Sequence changes in a nanobody modelled against UPF0235 protein DEP45_04715

The target was UPF0235 protein DEP45_04715 from the Terrabacteria group.

Target sequence, possibly a single domain of the protein: MAVVAAVKIPLKVIPGAPKDEIVGWRGEDLTVKITAPPVEGRANEHVRRYLAEVFGVSPADVTLLTGETSRRKTVQISGLSAAEAQERLRPHLS

Starting nanobody, numbered sequentially rather than by an antibody scheme: DVQLQESGGGLVQAGGSLRLSCAASGSDSSPFSMGWWRQAPGKEREFVARILLGGTIELADSVKGRFTISIDSAENTLALQMNRLKPEDTAVYYCFAKEDRRYWGQGTQVTVSS

All structures and binding effects described here were inferred by computation, and none was observed experimentally.

Trial 1 introduced S30T+F32L into CDR1 of the starting design. Binder Ser30 had formed a backbone hydrogen bond with target Ala6, and Phe32 had rested against target Pro10, Trp25 and Glu28. Taken together, the changes were predicted to disfavor binding strongly, and the starting design was kept. The variant could not be placed reliably on the target. Loss of the aromatic ring may have mattered, but the two changes were not separated.

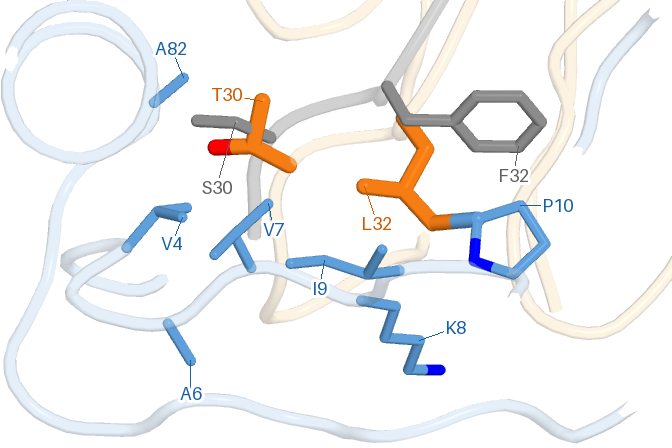
S30T+F32L is shown near target Ala6, Val7, Pro10 and Ala82, with old side chains in gray, new ones in orange and target residues in blue. Throughout, dashed lines are the polar contacts of just the one model drawn; the discussion ignores those that don't recur across predictions.

Trial 2 tested D28Y+F32K, replacing binder Asp28, which only grazed target Val4, Ala5 and Ala6, and again the Phe32 ring beside target Pro10 and Trp25. The variant was expected to bind far less avidly than the starting design and was discarded. No dependable complex emerged. A charged, flexible lysine was plausibly a poor partner for those two largely nonpolar target rings.

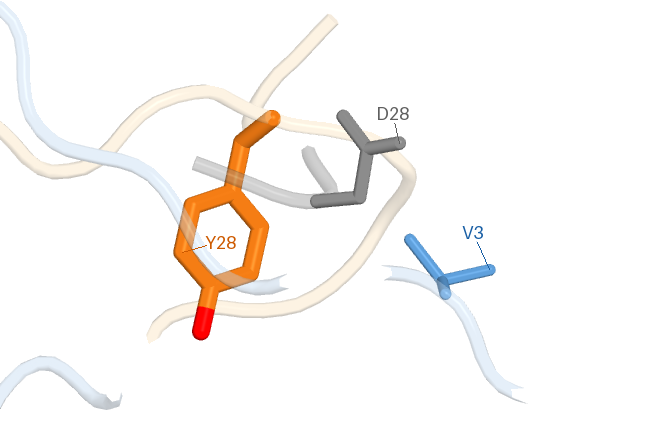
D28Y is shown near target Val3, with the variant overlaid on the earlier design's pose.

Trial 3 made L52I+L53Y in CDR2. Binder Leu52 had lain against target Trp25, while Leu53 had contacted target Ile9, Phe55, Ala85, Gln86 and Leu89 and made a backbone hydrogen bond to Trp25. Checked in silico, the pair looked like a large downgrade and was dropped. The binding mode was uncertain, but the mostly hydrophobic pocket around Leu53 may have been unable to accept a longer, rigid side chain ending in a hydroxyl.

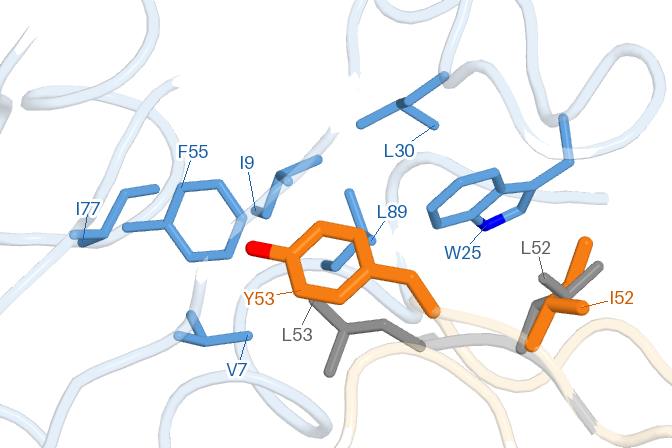
L52I+L53Y is overlaid on the earlier pose among target Val7, Ile9, Trp25, Phe55 and Leu89.

Trial 4 introduced S30F+F32Y. Binder Ser30 had offered only its backbone bond to target Ala6, whereas Phe32 had touched target Pro10, Trp25 and Glu28. In the prediction the pair seemed to help binding, and the variant became the best design so far. Phe30 kept the backbone bond and added packing against target Ala6, Val7, Ser81, Ala82 and Ala85. Tyr32 stayed on Pro10 and Trp25 but no longer packed against Glu28. The phenyl ring probably covered a patch of small side chains where a target strand meets a helix, although the gain could not be assigned to either change alone.

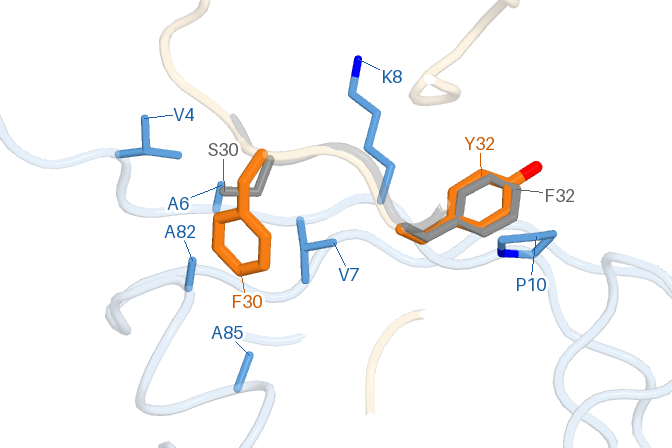
S30F+F32Y is shown with target Ala6, Val7, Pro10, Ala82 and Ala85.

Trial 5 applied L52A+L53G to this new background, shortening the binder leucines that lay on target Trp25 and in the pocket lined by target Phe55 and Leu89. As a pair, the changes appeared to disfavor modelled binding heavily, so both leucines stayed. No trustworthy pose was found. The smaller residues presumably left hydrophobic surface uncovered, and glycine may also have loosened the loop.

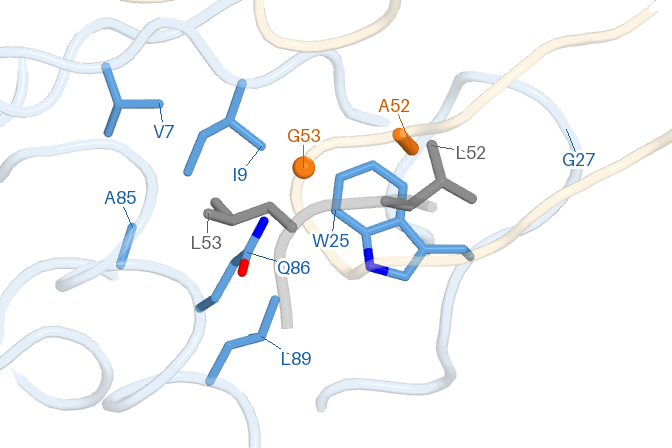
L52A+L53G is shown with target Ile9, Trp25, Ala85, Gln86 and Leu89.

Trial 6 tested F30T+Y32T. Binder Phe30 had spanned the target patch from Ala6 and Val7 across to Ala85, and Tyr32 had covered target Pro10 and Trp25. The variant was predicted to bind less avidly than the best design so far and was set aside. Thr30 retained the backbone bond but packed only against Val7 and Ala82, while Thr32 touched target Ile9 and Trp25. Binder Arg50 gained contact with target Gly27, but Leu53 lost target Ile9 and Phe55, and binder Lys98 lost its salt bridge to target Glu28. The rings may therefore have helped seat the other loops as well.

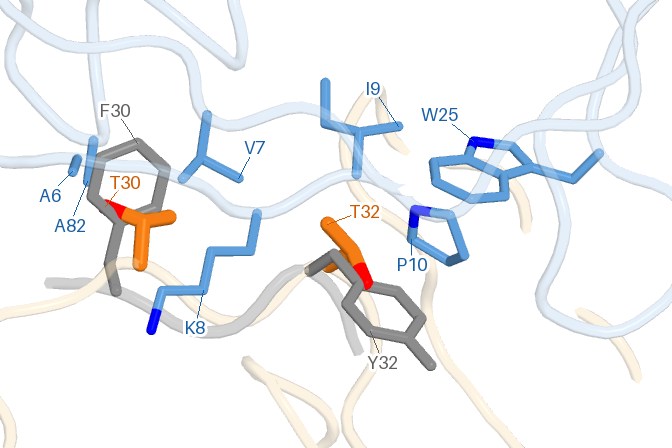
F30T+Y32T is shown with target Val7, Ile9, Pro10, Trp25 and Ala82.

Trial 7 combined F30M+L53Y, altering the binder ring on target Val7 and Ala82 and the leucine in the hydrophobic pocket. Assessed computationally, the combination looked like a major step down and was not kept. Its contacts could not be established. The recurrence of L53Y from trial 3 suggested a poor fit for tyrosine, while leaving the effect of methionine unknown.

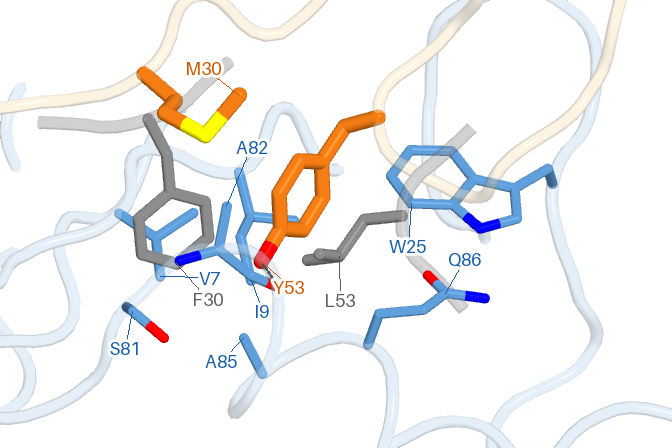
F30M+L53Y is shown with target Val7, Ile9, Trp25, Ala82 and Ala85.

Trial 8 made P31Y+K98H. Binder Pro31 had only brushed target Val7, and Lys98 in CDR3 had formed a salt bridge with target Glu28. The changes seemed to hurt predicted binding and were rejected. Tyr31 still made only glancing contact with Val7, and His98 found no stable partner. Binder Leu53 gained packing with Val7 and Gly55 a backbone hydrogen bond to target Gln86, while binder Thr56 left target Trp25. Histidine, being shorter and mostly uncharged, probably could not stand in for lysine beside the glutamate.

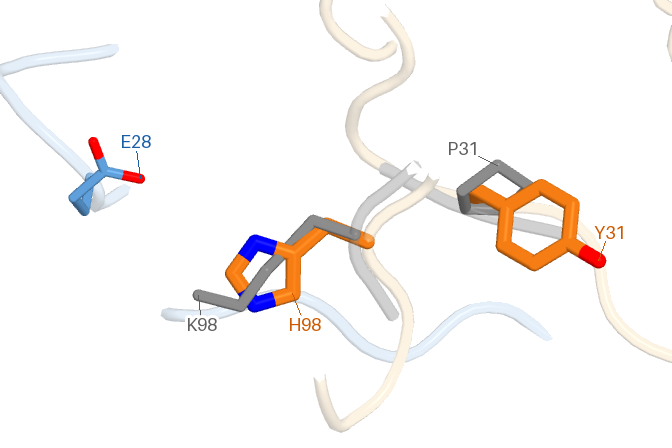
P31Y+K98H is shown with target Glu28.

Trial 9 introduced S33K+G54V. Binder Ser33 had made no persistent target contact, whereas the backbone of Gly54 had hydrogen-bonded to target Gln86. Considered jointly, the changes were computed to disfavor binding severely, and neither was retained. The model gave no reliable arrangement. A branched valine may have crowded the target helix or distorted the turn beside binder Leu53, though the added lysine could also have been responsible.

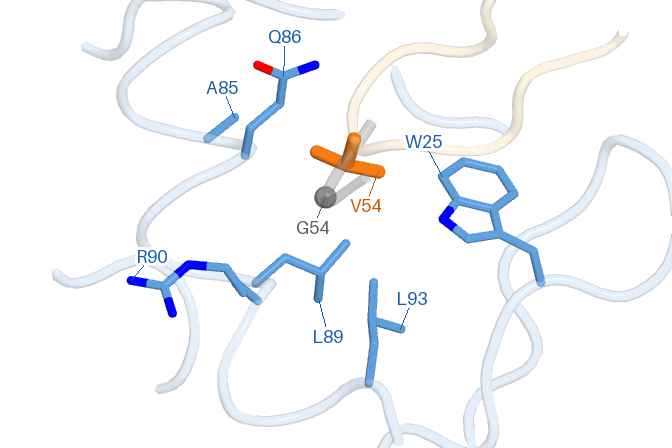
G54V is shown with target Trp25, Gln86, Leu89, Arg90 and Leu93.

Trial 10 tested F30W+T56V. Binder Phe30 had covered the patch between target strand and helix, and Thr56 had touched target Trp25. The variant was expected to bind less tightly than the best design so far, which stayed in place. Trp30 kept the backbone bond and packed against target Ala5 and Ala82, giving up the packing with Ala6, Val7, Ser81 and Ala85. Val56 reached target Leu93 as well as Trp25, and binder Gly55 gained a backbone bond to target Gln86. The larger indole seemingly fitted the patch less well, a cost these additions may not have offset.

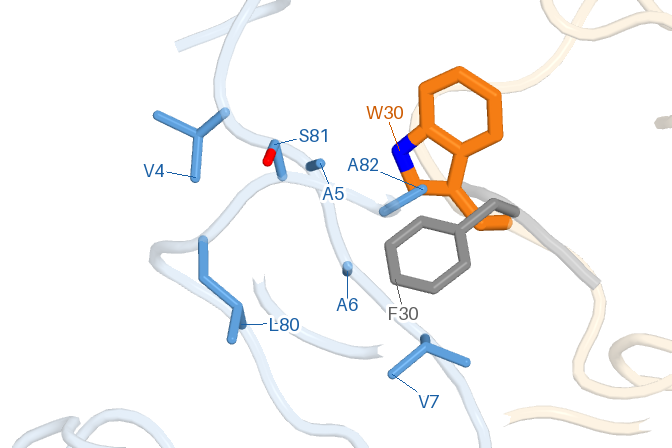
F30W is shown with target Ala5, Ala6, Val7, Ser81 and Ala82.

Trial 11 made F30E+Y32F, placing a charge where binder Phe30 had met target Val7, Ala82 and Ala85, and removing the hydroxyl from the ring on target Pro10 and Trp25. In silico, this looked like a downgrade, and it was not carried forward. Glu30 preserved the backbone bond but packed against Ala82 alone. Phe32 contacted target Pro10, Trp25 and Glu28, as it had at the start, so lost nonpolar coverage at position 30 was the likelier explanation.

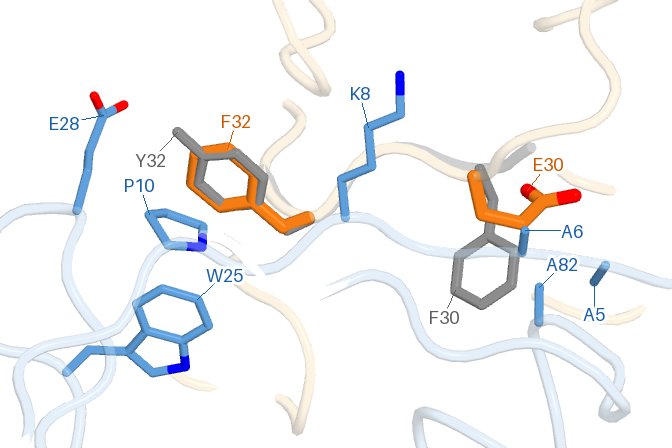
F30E+Y32F is shown with target Ala6, Pro10, Trp25, Glu28 and Ala82.

Trial 12 introduced F30R+L53D. Binder Phe30 had occupied the patch around target Ala82, and Leu53 the pocket containing target Ile9, Phe55 and Leu89. The pair seemed to hurt computed binding greatly and was discarded. No credible pose remained. Burying either charge against these nonpolar surfaces would probably have meant shedding water without gaining an oppositely charged partner.

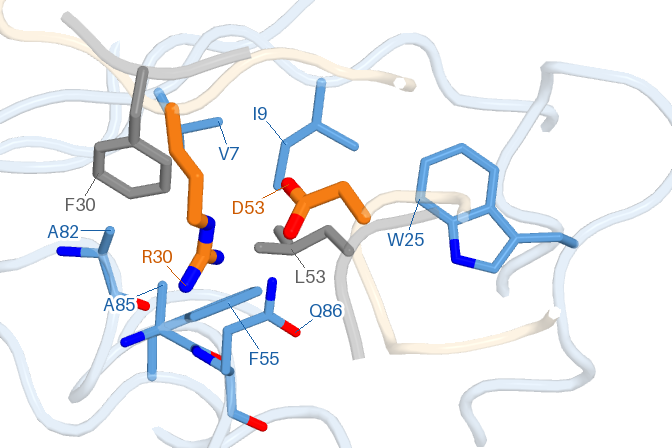
F30R+L53D is overlaid on the earlier pose with target Val7, Ile9, Phe55, Ala82 and Ala85.

Trial 13 tested Y32F+L53E, changing the binder ring on target Pro10 and Trp25 along with the leucine beside target Phe55 and Leu89. Taken together, the changes were predicted to disfavor binding strongly and were dropped. The complex could not be modelled with confidence. Because Phe32 had allowed a defined interface in the starting design and in trial 11, a carboxylate in the hydrophobic pocket was the more probable cause.

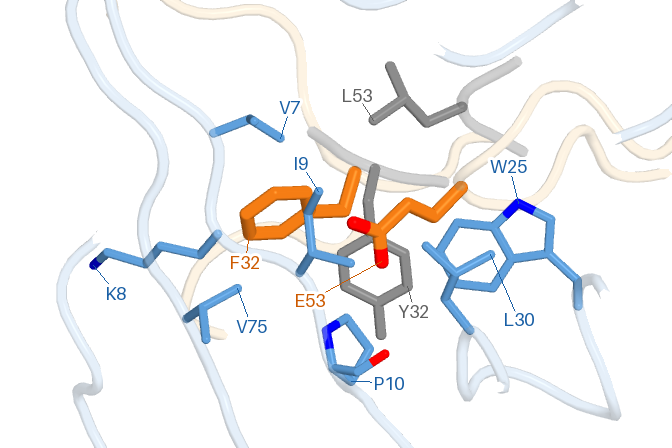
Y32F+L53E is overlaid on the earlier pose with target Val7, Ile9, Pro10 and Trp25.

Trial 14 combined F30R+Y32F at the two CDR1 rings, the first of which had touched target Val7 and Ala82 and the second target Pro10 and Trp25. The variant was predicted to bind far less avidly than the best design so far and was rejected. Its position on the target was unresolved. It differed from the trial 11 variant only at position 30, suggesting that this patch tolerated the long, cationic arginine even less than glutamate.

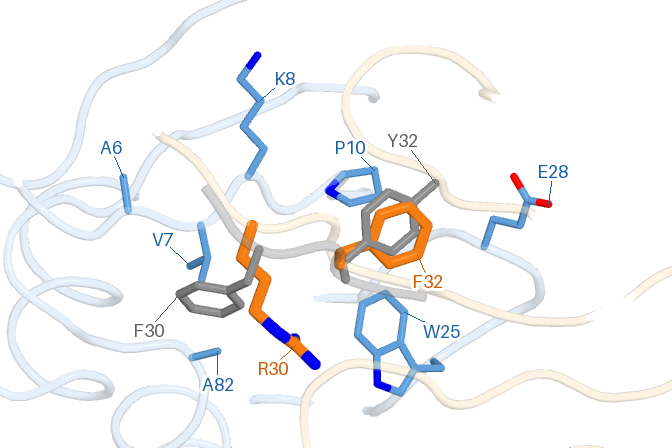
F30R+Y32F is shown with target Ala6, Val7, Pro10, Trp25 and Ala82.

Trial 15 made D28A+Y32R. Binder Asp28 had lightly touched target Val4, Ala5 and Ala6, and Tyr32 had lain against target Pro10 and Trp25. Checked by modelling, the pair looked like a steep downgrade and was not adopted. No contacts could be assigned reliably. As with lysine in trial 2, a positive charge at position 32 may have suited neither those rings nor nearby target Lys8, although both trials also removed Asp28.

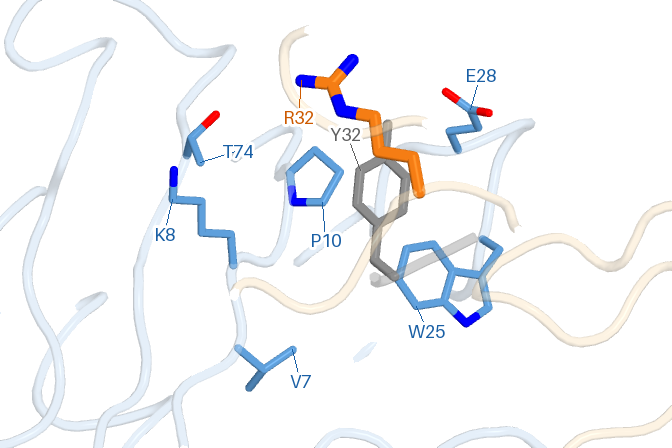
Y32R is shown with target Lys8, Pro10, Trp25 and Glu28.

Trial 16 introduced L52Y+E99V. Binder Leu52 had packed against target Trp25, while Glu99 in CDR3 had lacked a consistent target contact. The changes seemed to help predicted binding, and both were carried forward in the new best design so far. Tyr52 contacted target Glu28 as well as Trp25, and Val99 just reached target Lys8. Binder Leu53 lost its packing with target Ile9, as did binder Thr56 with Trp25. The tyrosine ring may have covered this surface more broadly, or removing a negative charge may have eased the approach to Glu28. The trial did not distinguish these possibilities.

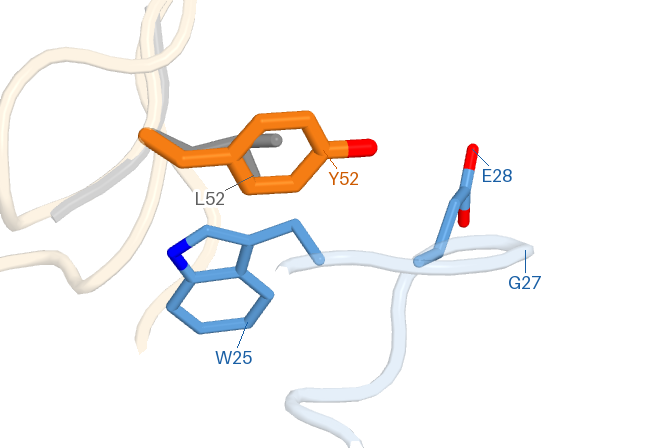
L52Y is shown with target Trp25, Gly27 and Glu28.

Trial 17 applied P31F+Y52W to that design. Binder Pro31 had skimmed target Val7, and Tyr52 had rested on target Trp25 and Glu28. Together, the changes appeared to disfavor modelled binding sharply, and neither was kept. No well-defined complex resulted. The indole may have been too bulky beside Trp25, or the proline may have been shaping CDR1, a reading also consistent with trial 8.

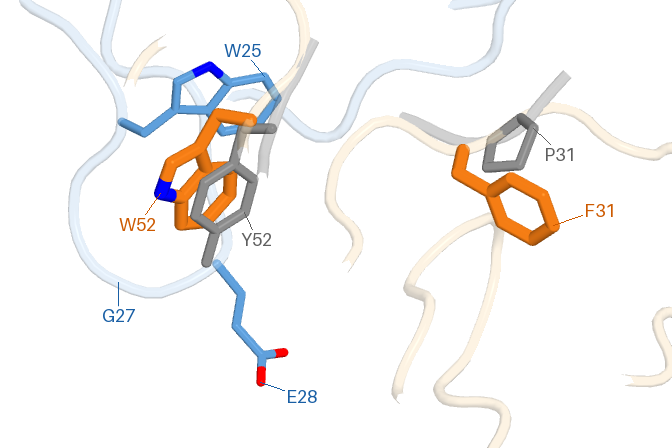
P31F+Y52W is shown with target Trp25, Gly27 and Glu28.

Trial 18 tested D28L+G55Q. In this background binder Asp28 had formed a backbone hydrogen bond with target Ala6, and binder Gly55 had made marginal contact with target Gln86. The variant was expected to bind far less avidly than the best design so far and was discarded. Leu28 lacked the hydrogen bond and merely grazed target Val4 and Ala6, while Gln55 scarcely reached target Arg90. Binder Tyr52 exchanged its packing against target Glu28 for a hydrogen bond to the backbone of target Gly27. Both loops may have shifted, but these modest differences did not fully explain so large a decline.

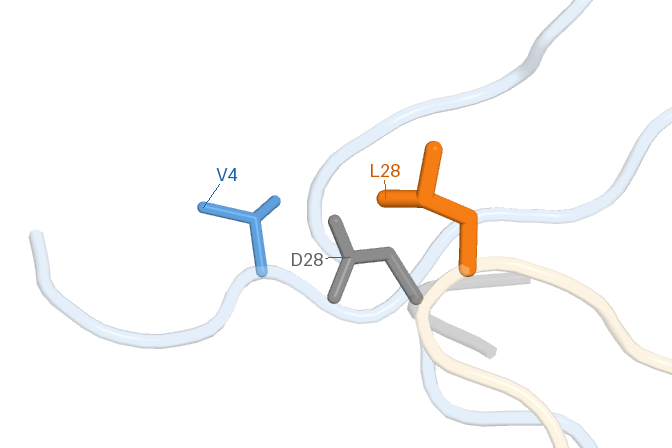
D28L is shown with target Val4.

The best design overall came from trial 16 and carried S30F+F32Y+L52Y+E99V. It was predicted to bind far better than the starting design, with a confidently modelled interface.

Final sequence: DVQLQESGGGLVQAGGSLRLSCAASGSDSFPYSMGWWRQAPGKEREFVARIYLGGTIELADSVKGRFTISIDSAENTLALQMNRLKPEDTAVYYCFAKVDRRYWGQGTQVTVSS

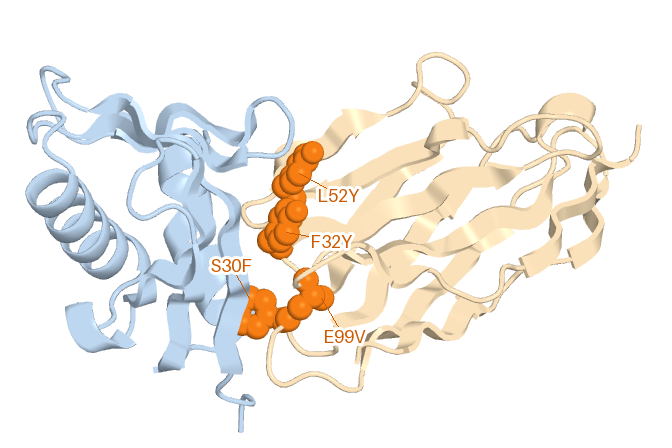
The whole final complex is shown with the target in pale blue, the binder in pale orange and the side chains that differ from the start as orange spheres.

Overall, the predictions favored nonpolar and aromatic side chains of well-matched size at the center of the interface, though changes were always paired and individual preferences remained inferences. The favored binder had phenylalanine at position 30, bridging target Ala5 to Val7 and the helix bearing Ala82 and Ala85. It had tyrosines at 32 and 52, both against target Trp25, and leucine at 53 in the pocket of target Val7, Phe55, Ala85 and Leu89. Around this core, backbone hydrogen bonds joined binder Asp28 and Phe30 to target Ala6, binder Leu53 to target Trp25, and binder Gly54 to target Gln86. The positive binder residues Arg50 and Lys98 paired with target Glu28, and framework Ser73 lay against target Ala82 and Ala83. The predictions argued against charge at binder positions 30, 32 and 53, against shrinking the core side chains, and against tryptophan at 30 or 52 and tyrosine at 53. They also favored leaving binder Asp28, Pro31, Gly54, Gly55 and Lys98 in place.